# Substitutions in a minibinder against a DUF2917 protein

A tryptophan on a β-strand, with acidic residues nearby, marked the binding site on the target, a DUF2917 domain-containing protein from Actinomycetes.

Target sequence: MPLVAEDFRHPGAARLEEERGVKLKHGDGHVWLTDATELSDCADASNIAIEARTGVFCFKSDTKSGYLTLELPDTFNIWTQDRPVRATLTAEGKSTVVDAPADELTPVGESGDTGLRSALVEIRVTG

Starting 75-residue minibinder: NILYNALQAILEVYKIIFFKTRSAKERIKYLEENGDGGEGKDEIEFLEEIIEILKEMQRPLLEIQLNTLDLIAQQ

Structure prediction before any mutation:
Amino acid sequence: MPLVAEDFRHPGAARLEEERGVKLKHGDGHVWLTDATELSDCADASNIAIEARTGVFCFKSDTKSGYLTLELPDTFNIWTQDRPVRATLTAEGKSTVVDAPADELTPVGESGDTGLRSALVEIRVTG
Amino acid sequence: NILYNALQAILEVYKIIFFKTRSAKERIKYLEENGDGGEGKDEIEFLEEIIEILKEMQRPLLEIQLNTLDLIAQQ
Repeated sequence: MPLVAEDFRHPGAARLEEERGVKLKHGDGHVWLTDATELSDCADASNIAIEARTGVFCFKSDTKSGYLTLELPDTFNIWTQDRPVRATLTAEGKSTVVDAPADELTPVGESGDTGLRSALVEIRVTG
Repeated sequence: NILYNALQAILEVYKIIFFKTRSAKERIKYLEENGDGGEGKDEIEFLEEIIEILKEMQRPLLEIQLNTLDLIAQQ
């Protein structure tokens, strides 16, 4: 019998996929995409900013342990404030885990160690 | 090799600009919440001017980062 996990579909996922080009999947309800589309509007303590070649995606977390699964192609920078993040990316069929400490710019995917254009597939708040 | 060094330098400047913008905004918020007179208004005005300059620098830095990544991919 599988364990019961918090498995909440992200609100408005279909609309946001069409409007923003990001596939938002499931999470525990504590990490979500905000309406901000500029990096300068994504600098609150609870924000997690993701830069992709398609634009800026500003997430918010209301806990120190939230998660969200998604698919955001061509992610290359993660900006963290108070909420450190463990990010999972995929490129060429392989997964890479990157730890983004608090108050940091963490280059990932094409900008990171792999050098590969990568999709962000999980955001996990780790503190 | 040279392109990777350039990428790291660009990322460092990009990081500095973003977090200095955040620091200036936090300082303004502190002054607005804890000020009781005109002394803080000159500092707020100065910080607002600095924030505008820093915001204007973000787009060119992003463009340089992306162009550098494209050049690395062409190697």

The structures and every effect on binding were computed from a model's assessment of the interface, not measured.

Binder helix 1 lay across that tryptophan, target W79, while helix 2 covered target F76 and reached target R53, E110 and S111. Each step modified the best design so far, called the parent, and was compared with it.

## Step 1: Y14→K and F19→V

Binder Y14 touched target L39 and W79 and hydrogen-bonded to E51, while binder F19 rested against target W79, D103 and E104. The pair of substitutions was predicted to weaken binding and was dropped. K14 formed a salt bridge with target E51 and still met W79, but V19 made no lasting contact. Losing either aromatic ring could have been responsible.

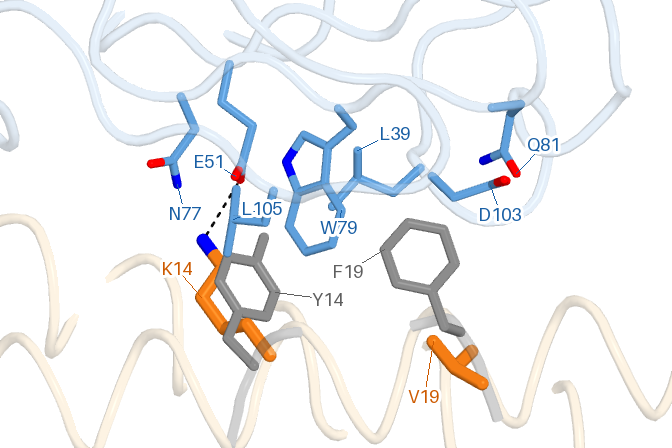
Y14→K and F19→V, with old side chains gray, new ones orange, and target residues including E51 and W79 blue. In every panel, a dashed line is a polar contact in that particular model; a bond that most other predictions lack is treated as absent in the text.

## Step 2: E12→M

Binder E12, on helix 1, had no consistent contact with the target. The methionine variant was a better predicted binder and became the parent. M12 made no lasting contact either, so the contacts did not explain the gain.

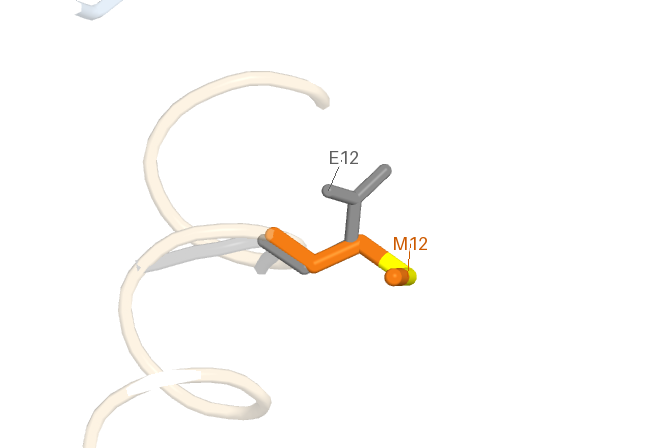
E12→M, with no target residue near enough to draw.

## Step 3: F19→T

Binder F19 lay against target W79, D103 and E104. With threonine there, predicted binding was greatly reduced. The binder could not be placed reliably, perhaps because a small polar side chain could not cover the tryptophan.

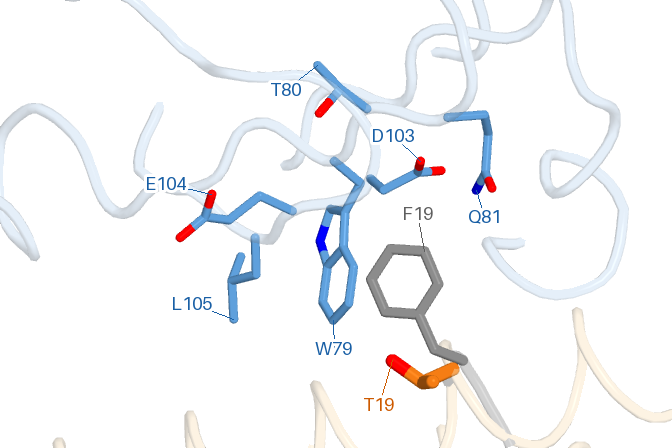
F19→T beside target W79, D103 and E104.

## Step 4: K15→Y and F19→R

Binder K15 paired with target E104 and touched L105, near where binder F19 met target W79. This variant was a much poorer predicted binder. Its position on the target was uncertain, and the loss of the salt bridge, the phenyl ring or both may have been the cause.

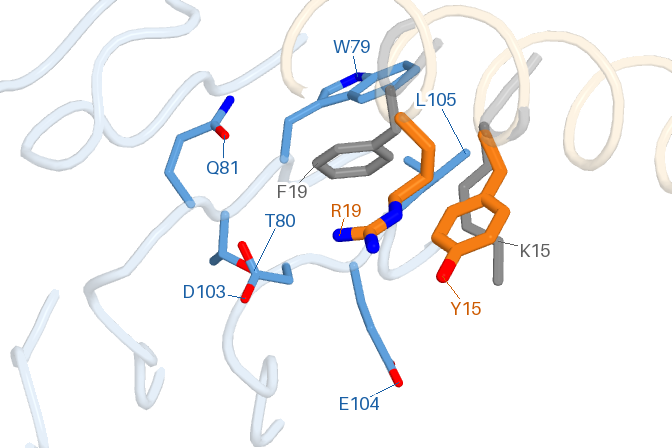
K15→Y and F19→R near target W79, E104 and L105.

## Step 5: Y14→F

In this parent, binder Y14 contacted target L39, W79 and L105 and hydrogen-bonded to E51. Removing just its hydroxyl was predicted to weaken binding sharply. F14 still met target L39 and W79 but lost E51 and L105, and the salt bridge from binder K15 to target E104 also disappeared. The hydroxyl probably held the helix in position by bonding to the carboxylate.

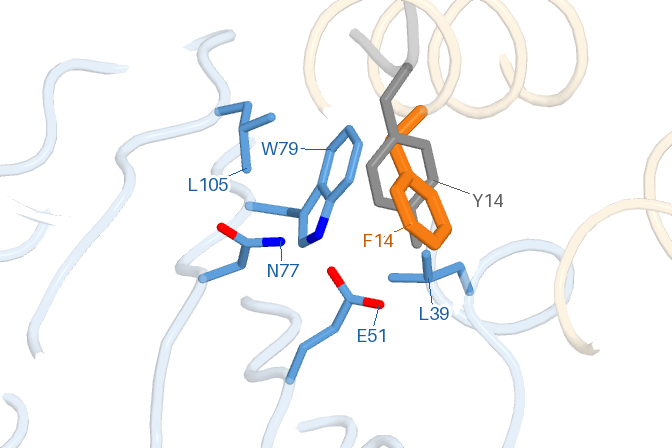
Y14→F among target L39, E51 and W79.

## Step 6: Y14→W and L62→A

Binder Y14 bonded to target E51, and binder L62, on helix 2, leaned on target F76. Predicted binding was much reduced, and no dependable arrangement emerged. The bulkier indole may have fitted badly, or alanine may have left target F76 exposed.

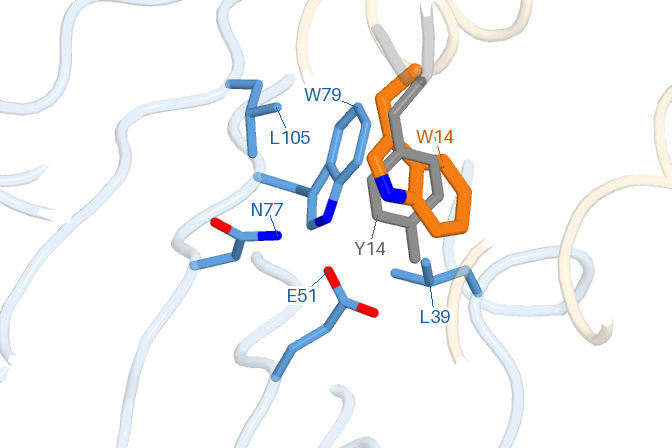
Y14→W near target L39, E51 and W79.

## Step 7: L11→H and R22→A

On helix 1, binder L11 touched target L105 and P107, while binder R22 hydrogen-bonded to target Q81 and paired with D103. Predicted binding was essentially unchanged, and the parent was kept. H11 retained the leucine's partners, and A22 met target A43. Both positions seemed tolerant, although opposite effects could have cancelled.

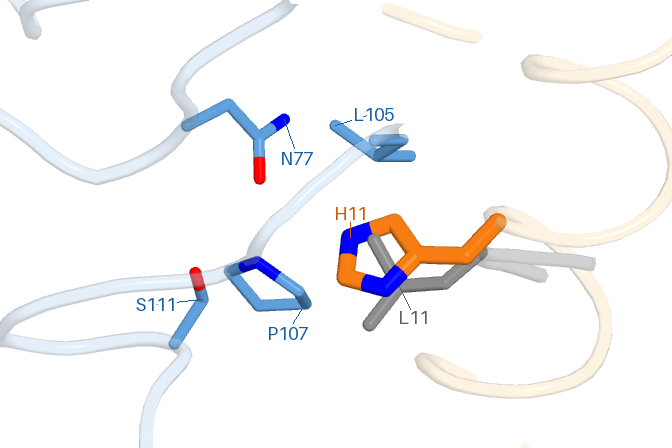
L11→H beside target L105 and P107.

## Step 8: Y14→V and L69→K

Binder Y14 spanned target L39, E51, W79 and L105, and binder L69, on helix 2, touched target E110 and S111. The result was a far poorer predicted binder. V14 reached only target W79, while K69 paired with target E110 but approached the positive R53. Lost tyrosine contacts and charge repulsion were both plausible causes.

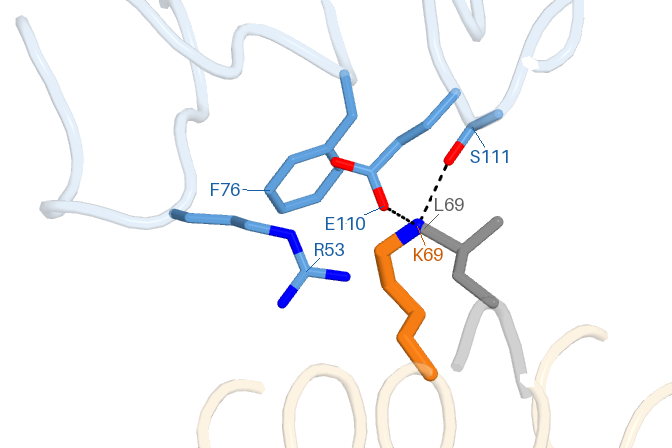
L69→K among target R53, F76, E110 and S111.

## Step 9: K55→E and L69→D

On helix 2, binder K55 rested on target S40, and binder L69 on target E110 and S111. Together the substitutions were predicted to strengthen binding, and both were carried forward. E55 only grazed target S40. D69 hydrogen-bonded to target S111 despite the nearby negative E110, and binder D70 gained a salt bridge to target R117. Extra negative charge may have suited the target's arginines, though this step could not apportion the credit.

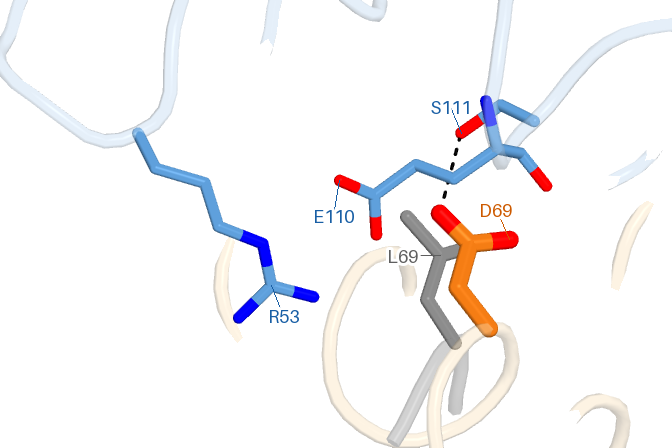
L69→D near target R53, E110 and S111.

## Step 10: D69→L and D70→K

Binder D69 bonded to target S111, and binder D70 formed salt bridges with target R53 and R117. Replacing both reduced predicted binding severely. The model found no convincing placement, plausibly because a lysine now stood where an acid had complemented the arginines.

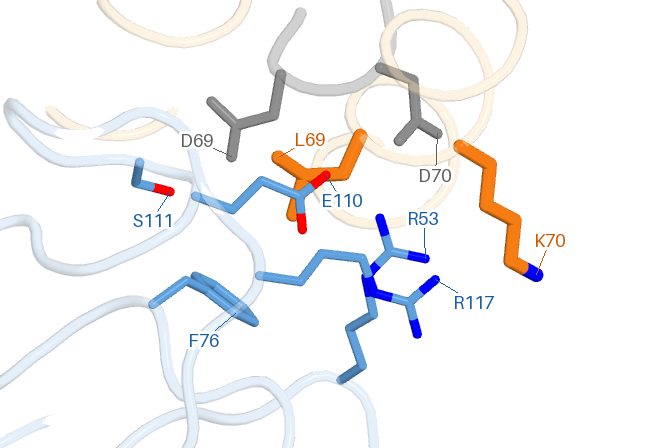
D69→L and D70→K near target R53, S111 and R117.

## Step 11: D69→K

Binder D69 sat against target E110 and S111. Reversing its charge gave a much poorer predicted binder. K69 kept the hydrogen bond to target S111 but lay close to R53, and binder Q65 lost its hold on target F76 and S111. Repulsion from target R53 apparently mattered more than any attraction to E110.

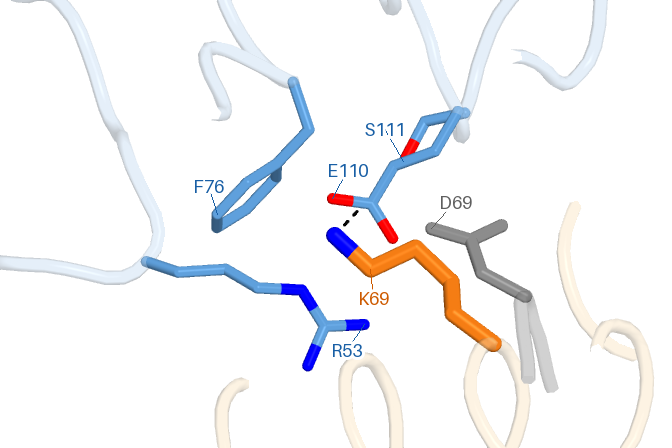
D69→K beside target R53, F76, E110 and S111.

## Step 12: F18→L and R22→Y

Binder F18, on helix 1, nestled among target L39, A43 and W79, while binder R22 engaged target A43, Q81 and D103. These substitutions were predicted to weaken binding greatly, and the complex could not be modelled with confidence. Because the arginine had been dispensable in step 7, suspicion fell on the lost F18 ring, although a poorly fitting Y22 was also possible.

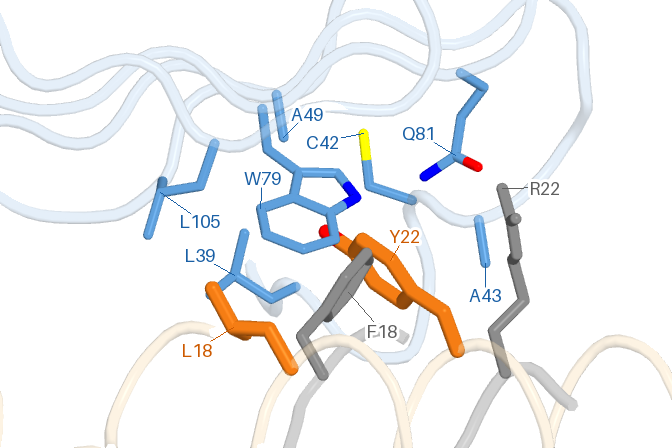
F18→L and R22→Y near target L39, A43, W79 and Q81.

## Step 13: E55→K and D70→N

Binder E55 merely brushed target S40, whereas binder D70 paired with target R53 and R117. Predicted binding was strongly reduced, with no trustworthy binding geometry. Neutral asparagine could not preserve those salt bridges, a likely cause, though the restored lysine may have contributed.

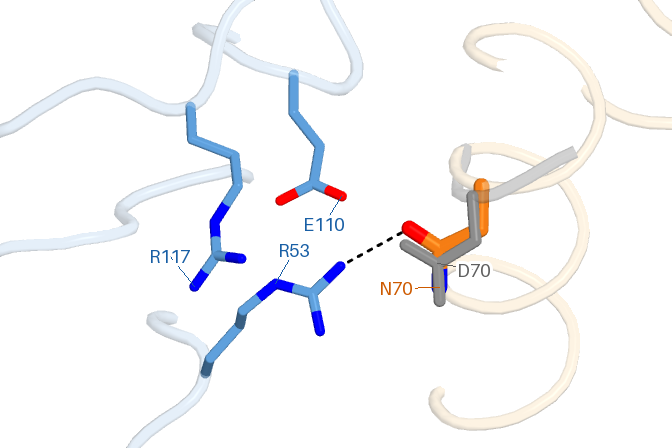
D70→N near target R53, E110 and R117.

## Step 14: E55→Q and D69→N

Binder E55 skimmed target S40, and binder D69 bonded to target S111. Turning both acids into amides produced a poorer predicted binder. Q55 settled against target S40 and N69 hydrogen-bonded to target E110 and S111, but binder D70 lost its bridge to target R117. Negative charge seemed more valuable here than added hydrogen bonding.

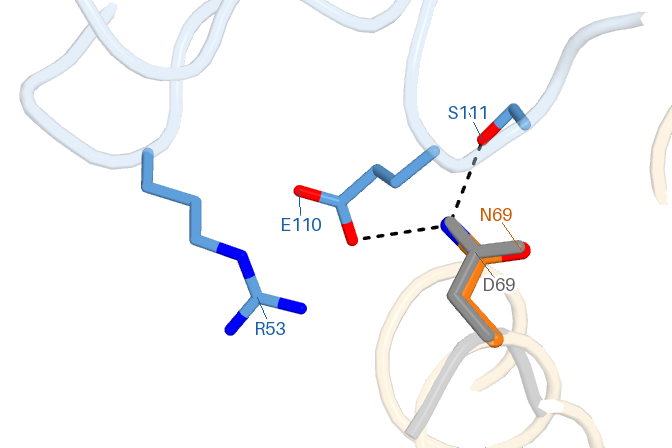
D69→N beside target R53, E110 and S111.

## Step 15: Q65→F

Binder Q65, on helix 2, lay against target F76 and hydrogen-bonded to N77 and S111. Phenylalanine was predicted to weaken binding drastically. The binder's placement became unreliable, probably because the ring added bulk without replacing the amide's hydrogen bonds.

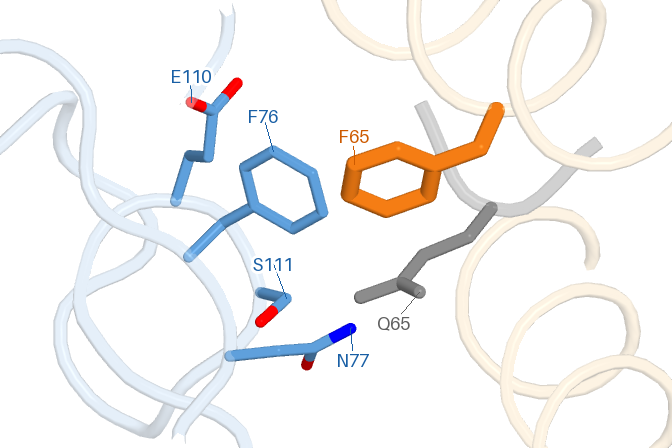
Q65→F among target F76, N77 and S111.

## Step 16: F19→S

Binder F19 covered target W79, D103 and E104. The serine variant was a far poorer predicted binder. S19 made no persistent contact, and binder R22 lost its salt bridge to target D103. As with valine and threonine, the side chain appeared too short to reach this surface.

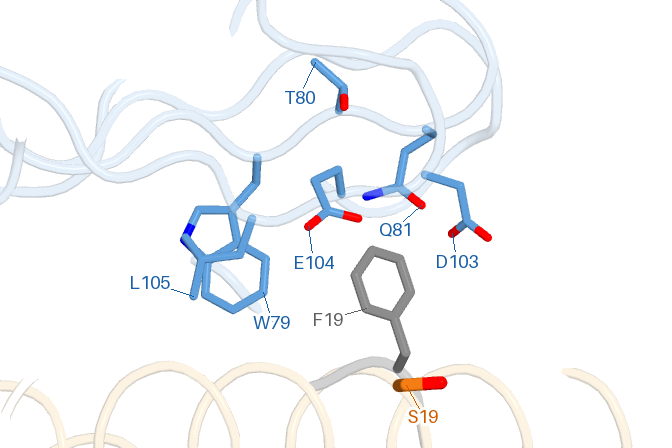
F19→S near target W79, D103 and E104.

## Step 17: D69→A

Binder D69 touched target E110 and bonded to S111. With alanine, predicted binding was reduced. A69 scarcely reached either residue, suggesting that the aspartate contributed in its own right. Removing the charge cost less than reversing it, consistent with an influence from target R53.

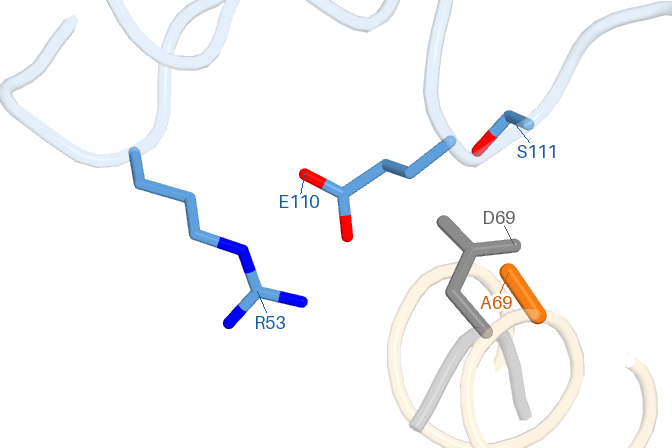
D69→A beside target R53, E110 and S111.

## Step 18: Y14→L

Binder Y14 contacted target L39, E51, W79 and L105. Leucine was predicted to weaken binding. L14 lost target L39 and E51 and only brushed W79 and L105, probably for lack of reach and a hydroxyl. The contacts did not explain why it cost less than phenylalanine had in an earlier parent.

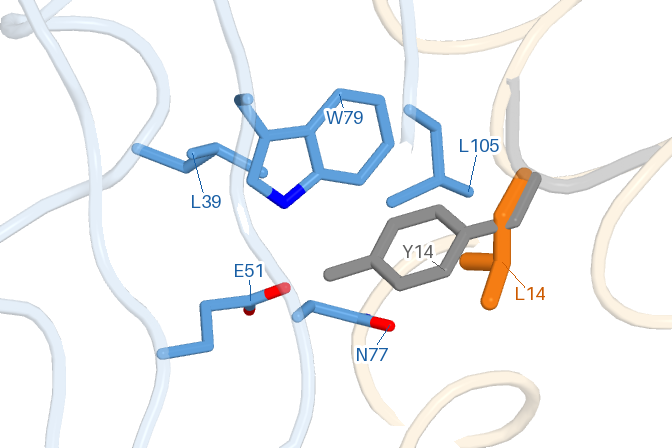
Y14→L among target E51, W79 and L105.

## Step 19: L7→V and Y14→F

Binder L7, on helix 1, touched target S111, while binder Y14 bonded to target E51. Predicted binding was heavily reduced. V7 no longer reliably met the target, and F14 kept only target L39 and W79. Judging from step 5, the missing hydroxyl could have sufficed, leaving the effect of V7 unknown.

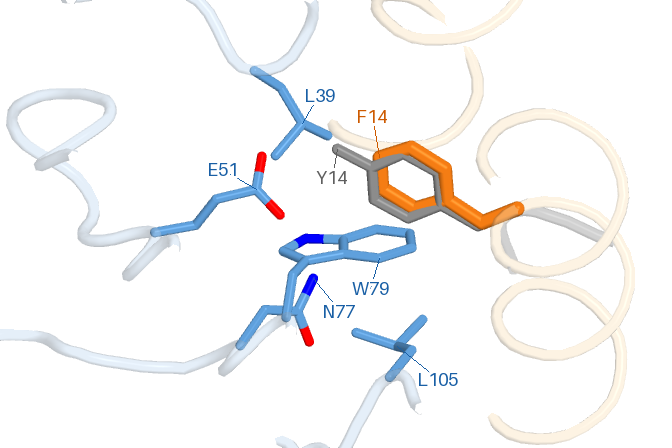
Y14→F beside target L39, E51 and W79.

## The final design and what the target wants

The best design came from step 9 and carried E12→M, K55→E and L69→D. It was a far better predicted binder than the start.

Final sequence: NILYNALQAILMVYKIIFFKTRSAKERIKYLEENGDGGEGKDEIEFLEEIIEILEEMQRPLLEIQLNTDDLIAQQ

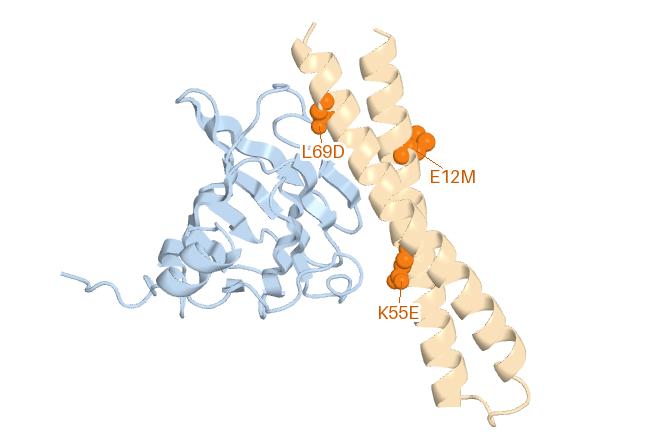
The final complex, with the target pale blue, the binder pale orange and side chains that differ from the start as orange spheres.

On binder helix 1, the predictions favored an aromatic cluster around target W79: tyrosine at 14, with its hydroxyl reaching target E51, phenylalanine at 19 and, less certainly, phenylalanine at 18. Binder K15 supplied a salt bridge to target E104 but was never varied alone. Methionine was preferred to glutamate at binder position 12 for no evident reason, while positions 11 and 22 appeared more forgiving.

On helix 2, they favored glutamine at 65 for hydrogen bonds to target N77 and S111, and aspartates at 69 and 70 near target S111, R53 and R117. Binder L62 and L66 covered target F76 in the final design, and the contribution of binder E55 was never isolated. The changes to avoid, by these predictions, were replacing the tyrosine at binder position 14, shrinking the side chain at 19, putting a nonpolar ring at 65, and removing or reversing the negative charge at 69 and 70.